# Reading the interface of a flavodoxin minibinder, swap by swap

Target, a flavodoxin from Actinomycetes: MNTLVIYESMYGNTRLIAEAIARGLQHSGTVDVVPASHARECDIATYALLVVGGPTHVHGMSRLRTRDAAIVAASRPDSTVHLEAGASSAGLREWLSTLAPSPNGLAAAFDTRIDKSPFLTGRASKVIARKLRRVHLDIVAPPESFLVDAESNLKAHEVERAEQWGQSLAAKAAQLSTN

Starting minibinder, 74 residues: GGDYDPSYFDRLRKLNEEDLEDFIKYFGAFVYYYTLDLKDGLAEDDPEEEKQWRFSRAGVKLAKRLLAEVRRNK

This is the structural model for those sequences.
């Protein structure tokens, strides 16, 4: 089974999670991990499973204005975060709007978000999953969140949990592809 | 959660002072940015995000009143 993992990351945490998910998936086939800035180069129809993840910005997926705000925040002299390459490029929201309908394709969604109530932070993975369903992809698992602290560091065991989640996605996708 | 239904305002009324402050900050920012996107023609057609915008406008007003009440009762 071949899988495509598309991620958006501003400060590196979502990339680390995407890479961990891919390690879990690699036990069951080949996995391509691609940032959102290069996602248009991919033909999603050639993959058995599409996994999409991004950071939670202002109760949802990032927008042009919230990406600009994150860039400004990272540029401050007292900042402890470092911008990812391509952080100023078009994000997941823009890429998802370009997708053609893909019936019978399988997908999953994840996000990174601050370790607070999801009522306060939102979950970008819910919005991602909704947009994937609009193009007729079947969501194989509930949208998942991986938690960061207020200093933009991943919480303990989140990388390990992401790898385990990747293994579970492979198992679920294999079950849905039989018959 | 995150769904916008009648329980939204009940959940908001249960927030403590710190969470009310966070609510105003995060949802105030959402209302601000979404309104600018609408003005600039950048908002995509997403009924759930429009519903979020409507609930957030009312929610921020309520949260500000609740925060003032909490602060008066200290």
């Amino acid at each position: 089974m071949n899988t495509l993992v598309i991620y958006e990351s501003m400060y590196g945490n979502t990339r680390l999670i995407a890479e961990a998910i891919a390690r879990g998936l690699q036990h069951s086939g080949t996995v391509d991990v691609v940032p959102a800035s290069h996602a248009r180069e991919c033909d999603i129809a050639t993959y058995a499973l599409l996994v999409v993840g991004g950071p939670t910005h202002v109760h949802g997926m990032s927008r042009l204005r919230t990406r600009d705000a994150a860039i400004v925040a990272a540029s401050r002299p007292d900042s402890t975060v470092h911008l990812e390459a391509g952080a100023s490029s078009a994000g997941l929201r823009e890429w998802l709007s370009t997708l053609a309908p893909s019936p019978n394709g399988l997908a999953a969604a994840f996000d990174t978000r601050i370790d607070k109530s999801p009522f306060l932070t939102g979950r970008a993975s819910k919005v991602i999953a909704r947009k994937l369903r609009r193009v007729h992809l079947d969501i194989v698992a509930p949208p998942e969140s991986f938690l960061v602290d207020a200093e933009s560091n991943l919480k303990a065991h989140e990388v390990e949990r992401a790898e385990q989640w990747g293994q579970s996605l492979a198992a679920k996708a294999a079950q849905l592809s039989t018959n | 959660g995150g769904d916008y239904d009648p329980s939204y305002f009940d959940r908001l009324r249960k927030l403590n002072e710190e969470d009310l402050e966070d609510f105003i900050k995060y949802f105030g920012a959402f209302v601000y940015y979404y309104t600018l996107d609408l003005k600039d023609g950048l908002a995509e057609d997403d009924p759930e995000e429009e519903k979020q915008w409507r609930f957030s406008r009312a929610g921020v007003k309520l949260a500000k009143r609740l925060l003032a009440e909490v602060r008066r009762n200290k």

The target's site combined nonpolar loop residues (Val58, Phe119 and Leu120), the polar His59, and many positive side chains, including Arg63, Arg65, Arg93, Lys116, Arg130, Lys131 and Arg134.

All structures and binding outcomes here were predicted by computer rather than measured. Each mutant was made from, and compared with, the best design so far, called the parent sequence.

## 1. Ala29Lys

Swapping Ala29 for lysine in the binder's second helix left the modelled interface about the same. Either side chain only grazed the target's Val58, and the added charge found no partner. The starting design remained the parent sequence.

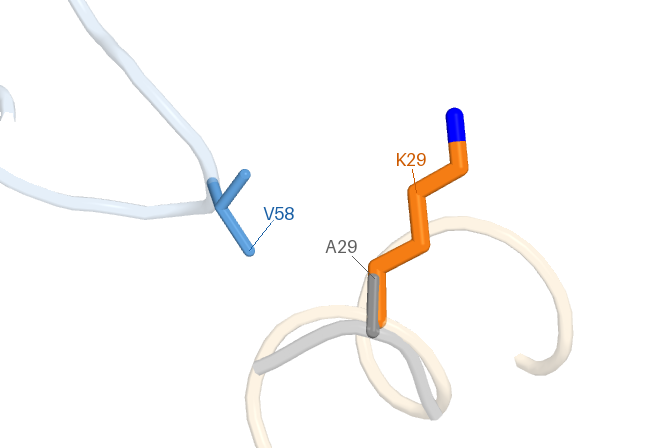
Ala29Lys beside the target's Val58, with the old side chain in gray, the new one in orange and the target in blue. Each close-up shows one of several predicted models, with close polar atoms joined by dashes; the text counts only contacts that most of the models share.

## 2. Asp46Pro

Asp46Pro, in the loop before the binder's third helix, made little difference to the modelled interface and was dropped. Proline gave up the aspartate's salt bridges to the target's Arg130, Lys131 and Arg134. The binder's neighboring Asp45 paired with Arg134 instead, which may have softened the loss.

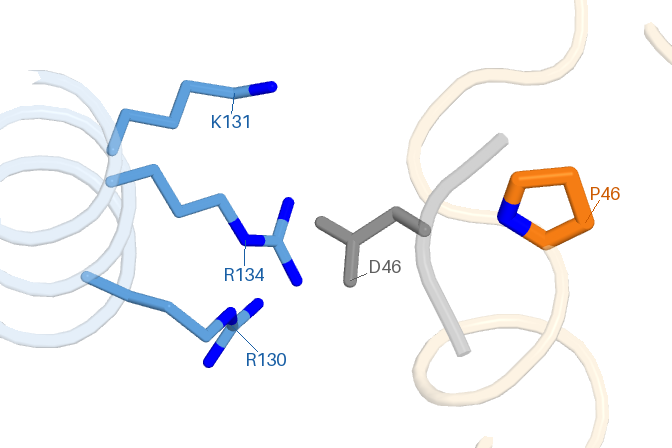
Asp46Pro with the target's Arg130, Lys131 and Arg134.

## 3. Leu42Lys

The modelled interface held steady with Leu42Lys, in the same loop. Leucine had only brushed the target's Arg65, and lysine placed a like charge near it, while binder Tyr26 lost contact with target Leu120. Neither change carried an evident cost, and the parent sequence stayed.

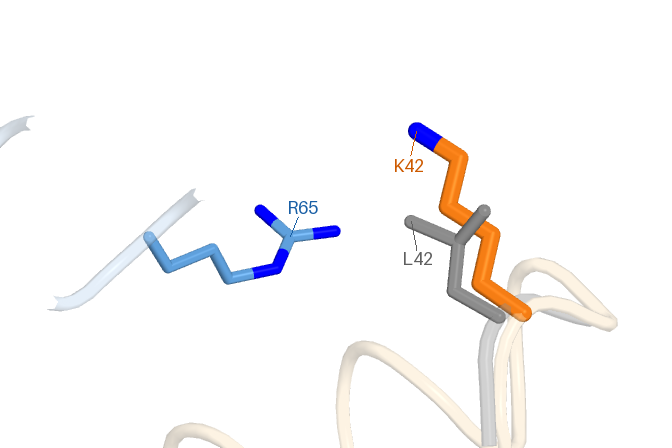
Leu42Lys with the target's Arg65.

## 4. Asp46Glu and Glu49Asp

Combining Asp46Glu in the loop with Glu49Asp in the third helix left the modelled interface essentially unchanged, so neither was kept. Position 46 still paired with the target's Arg130, Lys131 and Arg134, and position 49 with its Arg63 and Arg93. These long, flexible partners could probably accommodate either length of acid.

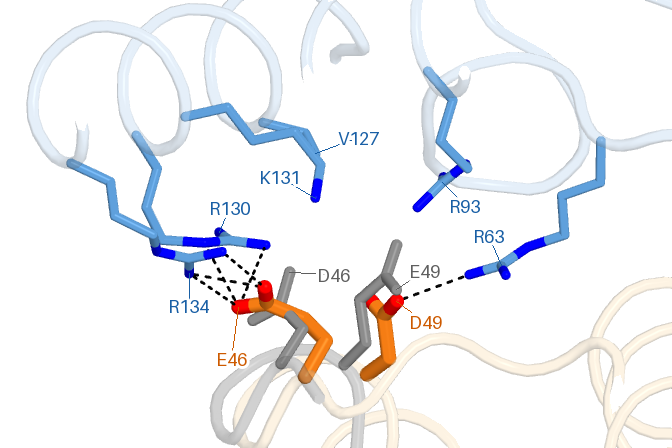
Asp46Glu and Glu49Asp with the target's Arg63, Arg93, Arg130, Lys131 and Arg134.

## 5. Glu49Gln

With Glu49Gln, the modelled interface deteriorated, and the swap was discarded. Salt bridges to the target's Arg63 and Arg93 gave way to a hydrogen bond with Arg63. Glutamine is shaped like glutamate but neutral, and aspartate had been tolerated, so charge seemed to matter more than length.

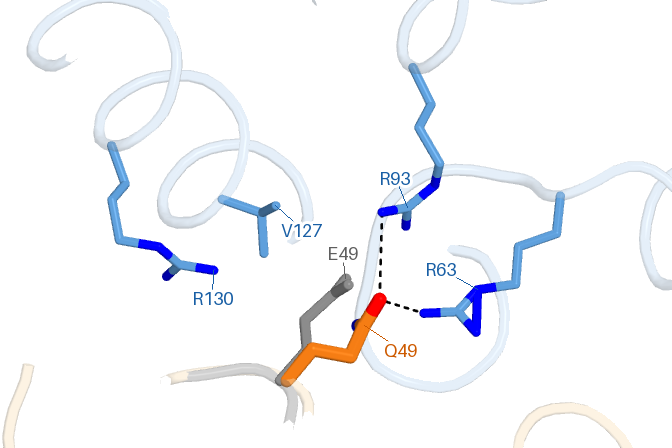
Glu49Gln with the target's Arg63, Arg93, Val127 and Arg130.

## 6. Phe23Val

Phe23Val, in the second helix, improved the modelled interface greatly, and this mutant became the parent sequence. Phenylalanine had rested against the target's Phe119 and Leu120, whereas valine reached only Leu120.

Elsewhere, the binder's Leu12, Asp22 and Tyr26 gained contacts with the target's Phe119, Leu120 and Ile114, respectively. Others vanished, including the salt bridge from binder Asp3 to target Lys126. In this sequence, a smaller side chain may have let its neighbors settle differently, though the contacts do not fully explain so large a gain.

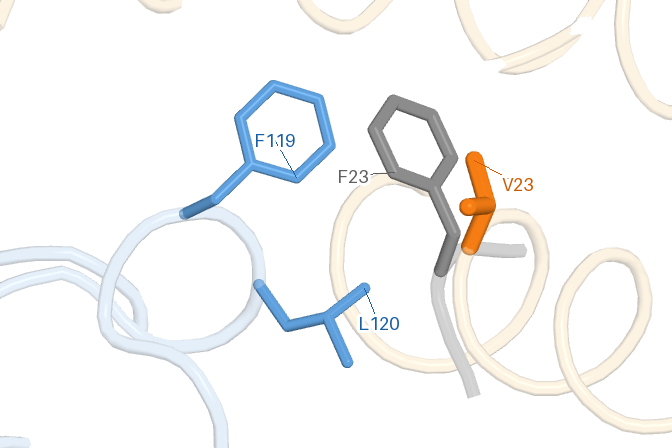
Phe23Val with the target's Phe119 and Leu120.

## 7. Phe27Asn

One helical turn along, Phe27Asn improved the modelled interface and joined Val23 in the parent sequence. The ring had touched the target's His59, Phe119 and Leu120. Asparagine stayed against His59 alone and hydrogen-bonded to it, suggesting that a polar partner suited the histidine better than nonpolar bulk.

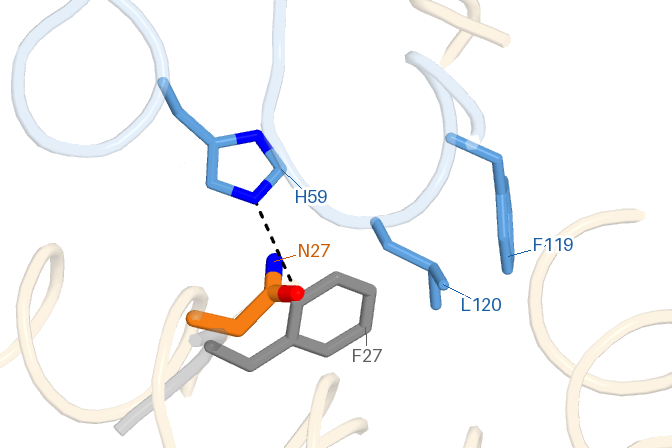
Phe27Asn with the target's His59, Phe119 and Leu120.

## 8. Tyr26Leu and Asn27Leu

The adjacent swaps Tyr26Leu and Asn27Leu made the modelled interface deteriorate sharply and were rejected. Position 26 kept its contact with target Leu120 but lost Thr121, while position 27 still touched target His59 but lost the hydrogen bond. Leucine offers neither a broad ring nor a polar group, and either absence could have mattered.

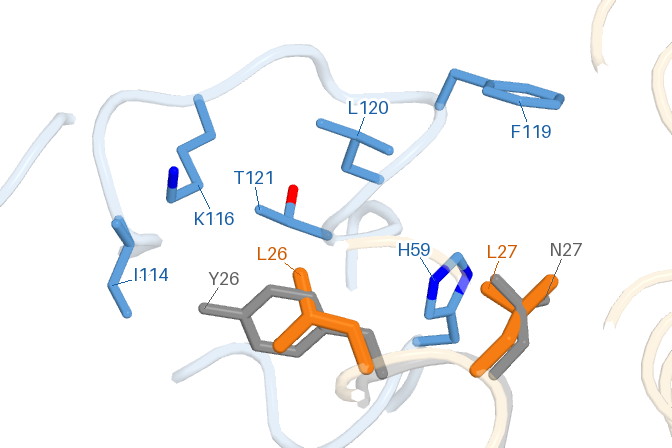
Tyr26Leu and Asn27Leu with the target's His59, Ile114, Lys116, Phe119, Leu120 and Thr121.

## 9. Gly1Glu and Glu44Trp

When Gly1Glu at the binder's N-terminus accompanied Glu44Trp in the loop after the second helix, the modelled interface deteriorated greatly, and the parent sequence stood. Position 1 had hardly engaged the target. Tryptophan leaned on target Arg63 but forfeited the glutamate's salt bridges to Arg93 and Lys131, and binder Asp46 also lost Lys131. Lost charge pairing was a plausible cause, although neither swap was tested alone.

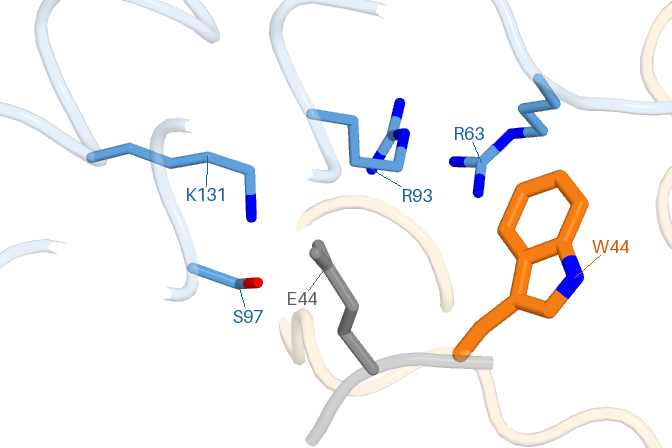
Glu44Trp with the target's Arg63, Arg93, Ser97 and Lys131.

## 10. Asp19Asn and Glu44Phe

This mutant paired Asp19Asn in the second helix with Glu44Phe. Its modelled interface deteriorated severely, and it was set aside. Position 19 let go of target Leu120, and Phe44 made no lasting contact in place of the salt bridges to target Arg93 and Lys131. This again pointed to the acid at 44, though Asp19Asn may have contributed.

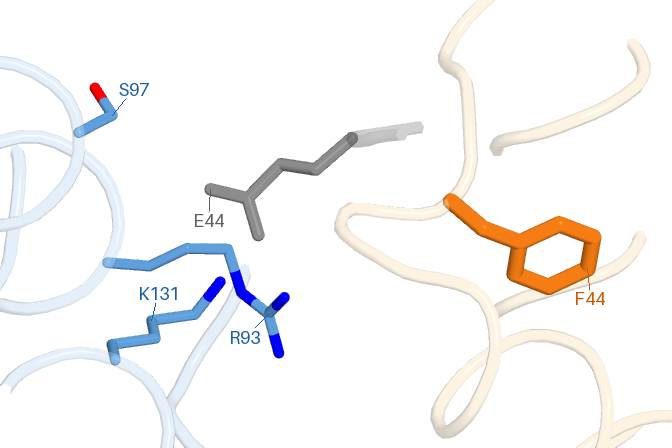
Glu44Phe with the target's Arg93, Ser97 and Lys131.

## 11. Tyr33Glu and Asp46Lys

Tyr33Glu in the second helix and Asp46Lys in the loop brought a large deterioration of the modelled interface, so neither was retained. Glu33 gained a salt bridge to target Arg65, but both it and binder Phe30 lost touch with target Val58. Lys46 lost the aspartate's pairing with target Arg130 and Lys131. Since proline had been tolerated at 46, charge repulsion or lost packing around Val58 seemed likelier causes than the missing acid alone.

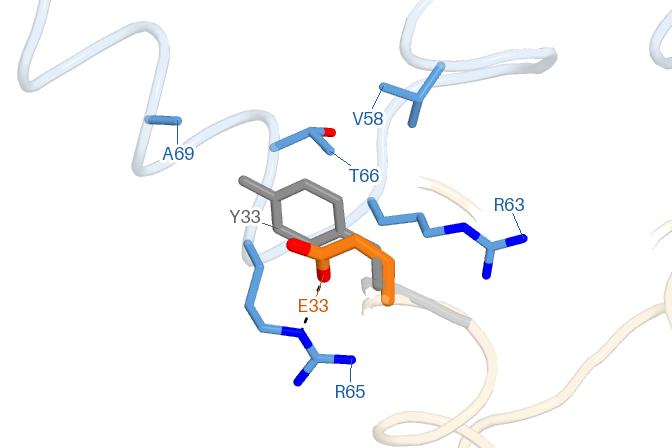
Tyr33Glu with the target's Val58, Arg63, Arg65, Thr66 and Ala69.

## 12. Tyr8Phe and Val23Phe

Tyr8Phe in the first helix, together with the reversal Val23Phe, improved the modelled interface, and both entered the parent sequence. Position 8 stayed against target Phe119. Val23 had by now only skimmed target Leu120, whereas the restored ring met Phe119 and Leu120. Binder Asn27 gained a hydrogen bond to the Leu120 backbone, and the binder's Phe30 and Gln52 returned to target His59.

Phenylalanine at 23 may have fitted better once position 27 was smaller, but its effect could not be separated from that of Tyr8Phe.

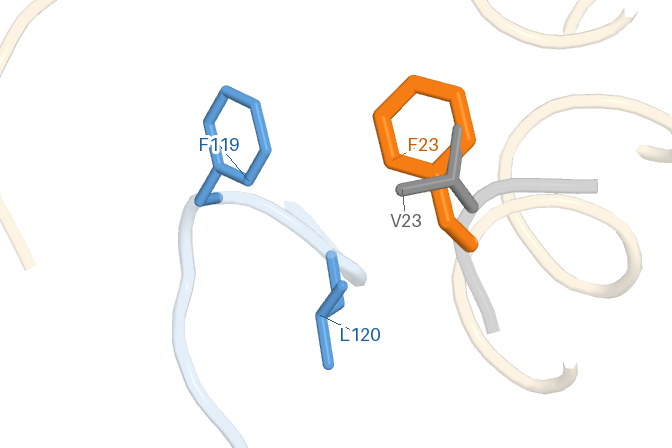
Val23Phe with the target's Phe119 and Leu120.

## 13. Arg11Tyr

After Arg11Tyr in the first helix, the modelled interface deteriorated, and arginine was kept. Both side chains lay against target Phe119. Binder Leu12 gained contact with Phe119 while binder Asp19 lost target Leu120, a trade that did not clearly explain the result.

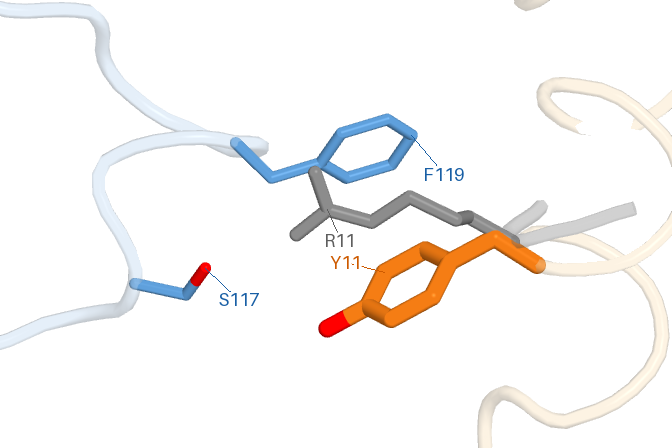
Arg11Tyr with the target's Ser117 and Phe119.

## 14. Glu48Gln

Glu48Gln, in the third helix, left the modelled interface much as it was and was not adopted. Either residue rested against target Arg130. Unlike its neighbor Glu49, this glutamate had no salt bridge to the target to lose, which may explain the tolerance.

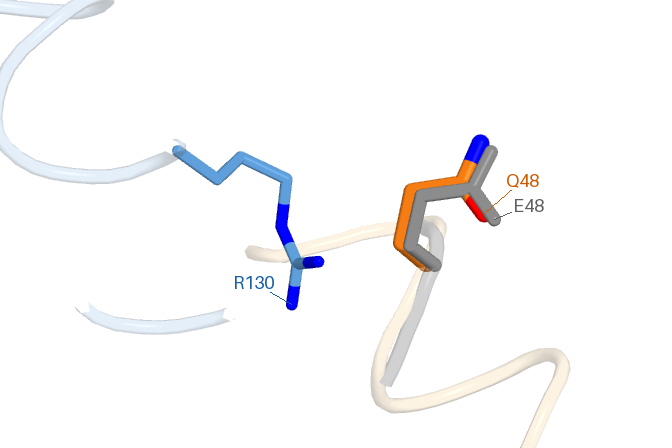
Glu48Gln with the target's Arg130.

## 15. Asp3Gly

Near the binder's N-terminus, Asp3Gly had no appreciable effect on the modelled interface. Neither residue made a persistent contact with the target, and the parent sequence was retained.

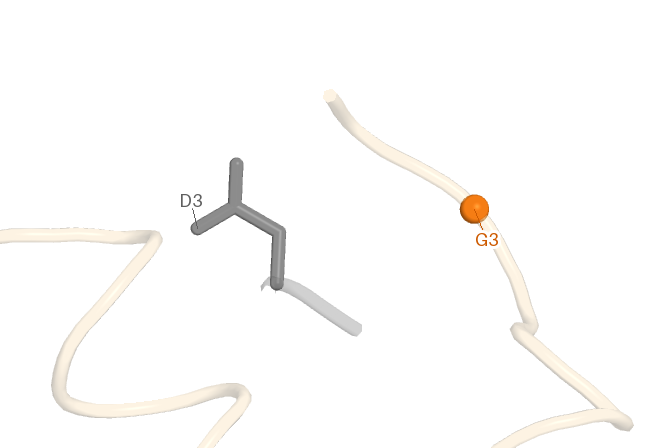
Asp3Gly with the old binder laid onto the new pose and no target residue near enough to draw.

## What this target wants from a binder

The best design was mutant 12: GGDYDPSFFDRLRKLNEEDLEDFIKYNGAFVYYYTLDLKDGLAEDDPEEEKQWRFSRAGVKLAKRLLAEVRRNK

It differed from the start only by Tyr8Phe and Phe27Asn, yet its modelled interface was greatly improved and was predicted with confidence.

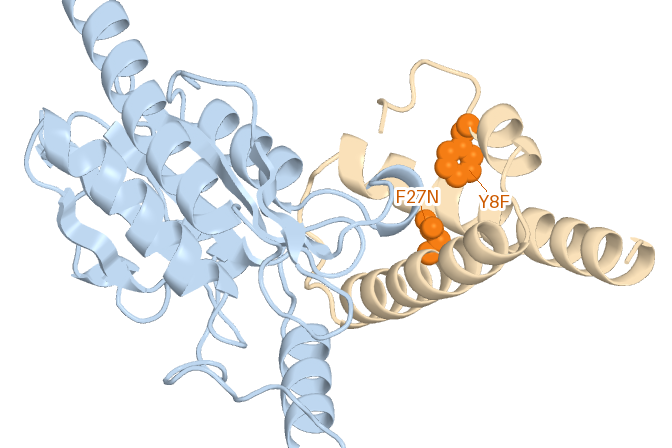
The final complex, with the target in pale blue, the binder in pale orange and side chains that differ from the start as orange spheres.

The predictions favored aromatic binder residues at 8, 23 and 26 around the target's Phe119 and Leu120, and arginine over tyrosine at 11. The preferred size at 23 appeared to depend on its neighbors. At 27 they favored a small polar side chain able to hydrogen-bond with target His59 and the Leu120 backbone. The binder's Phe30 and Tyr33 extended the packing across the target's Val58, His59, Arg65 and Thr66.

Facing the target's Arg63, Arg93 and Lys131, the predictions favored acids at binder position 49 and probably 44. The binder's Asp22, Asp37 and Asp40 also formed salt bridges but were never varied, while the acids at 3, 46 and 48 were individually dispensable.

The change most directly shown to avoid among the acids was neutralizing 49. On the less certain evidence of paired swaps, the predictions also disfavored aromatic rings at 44, leucines at 26 and 27, and glutamate at 33 combined with lysine at 46.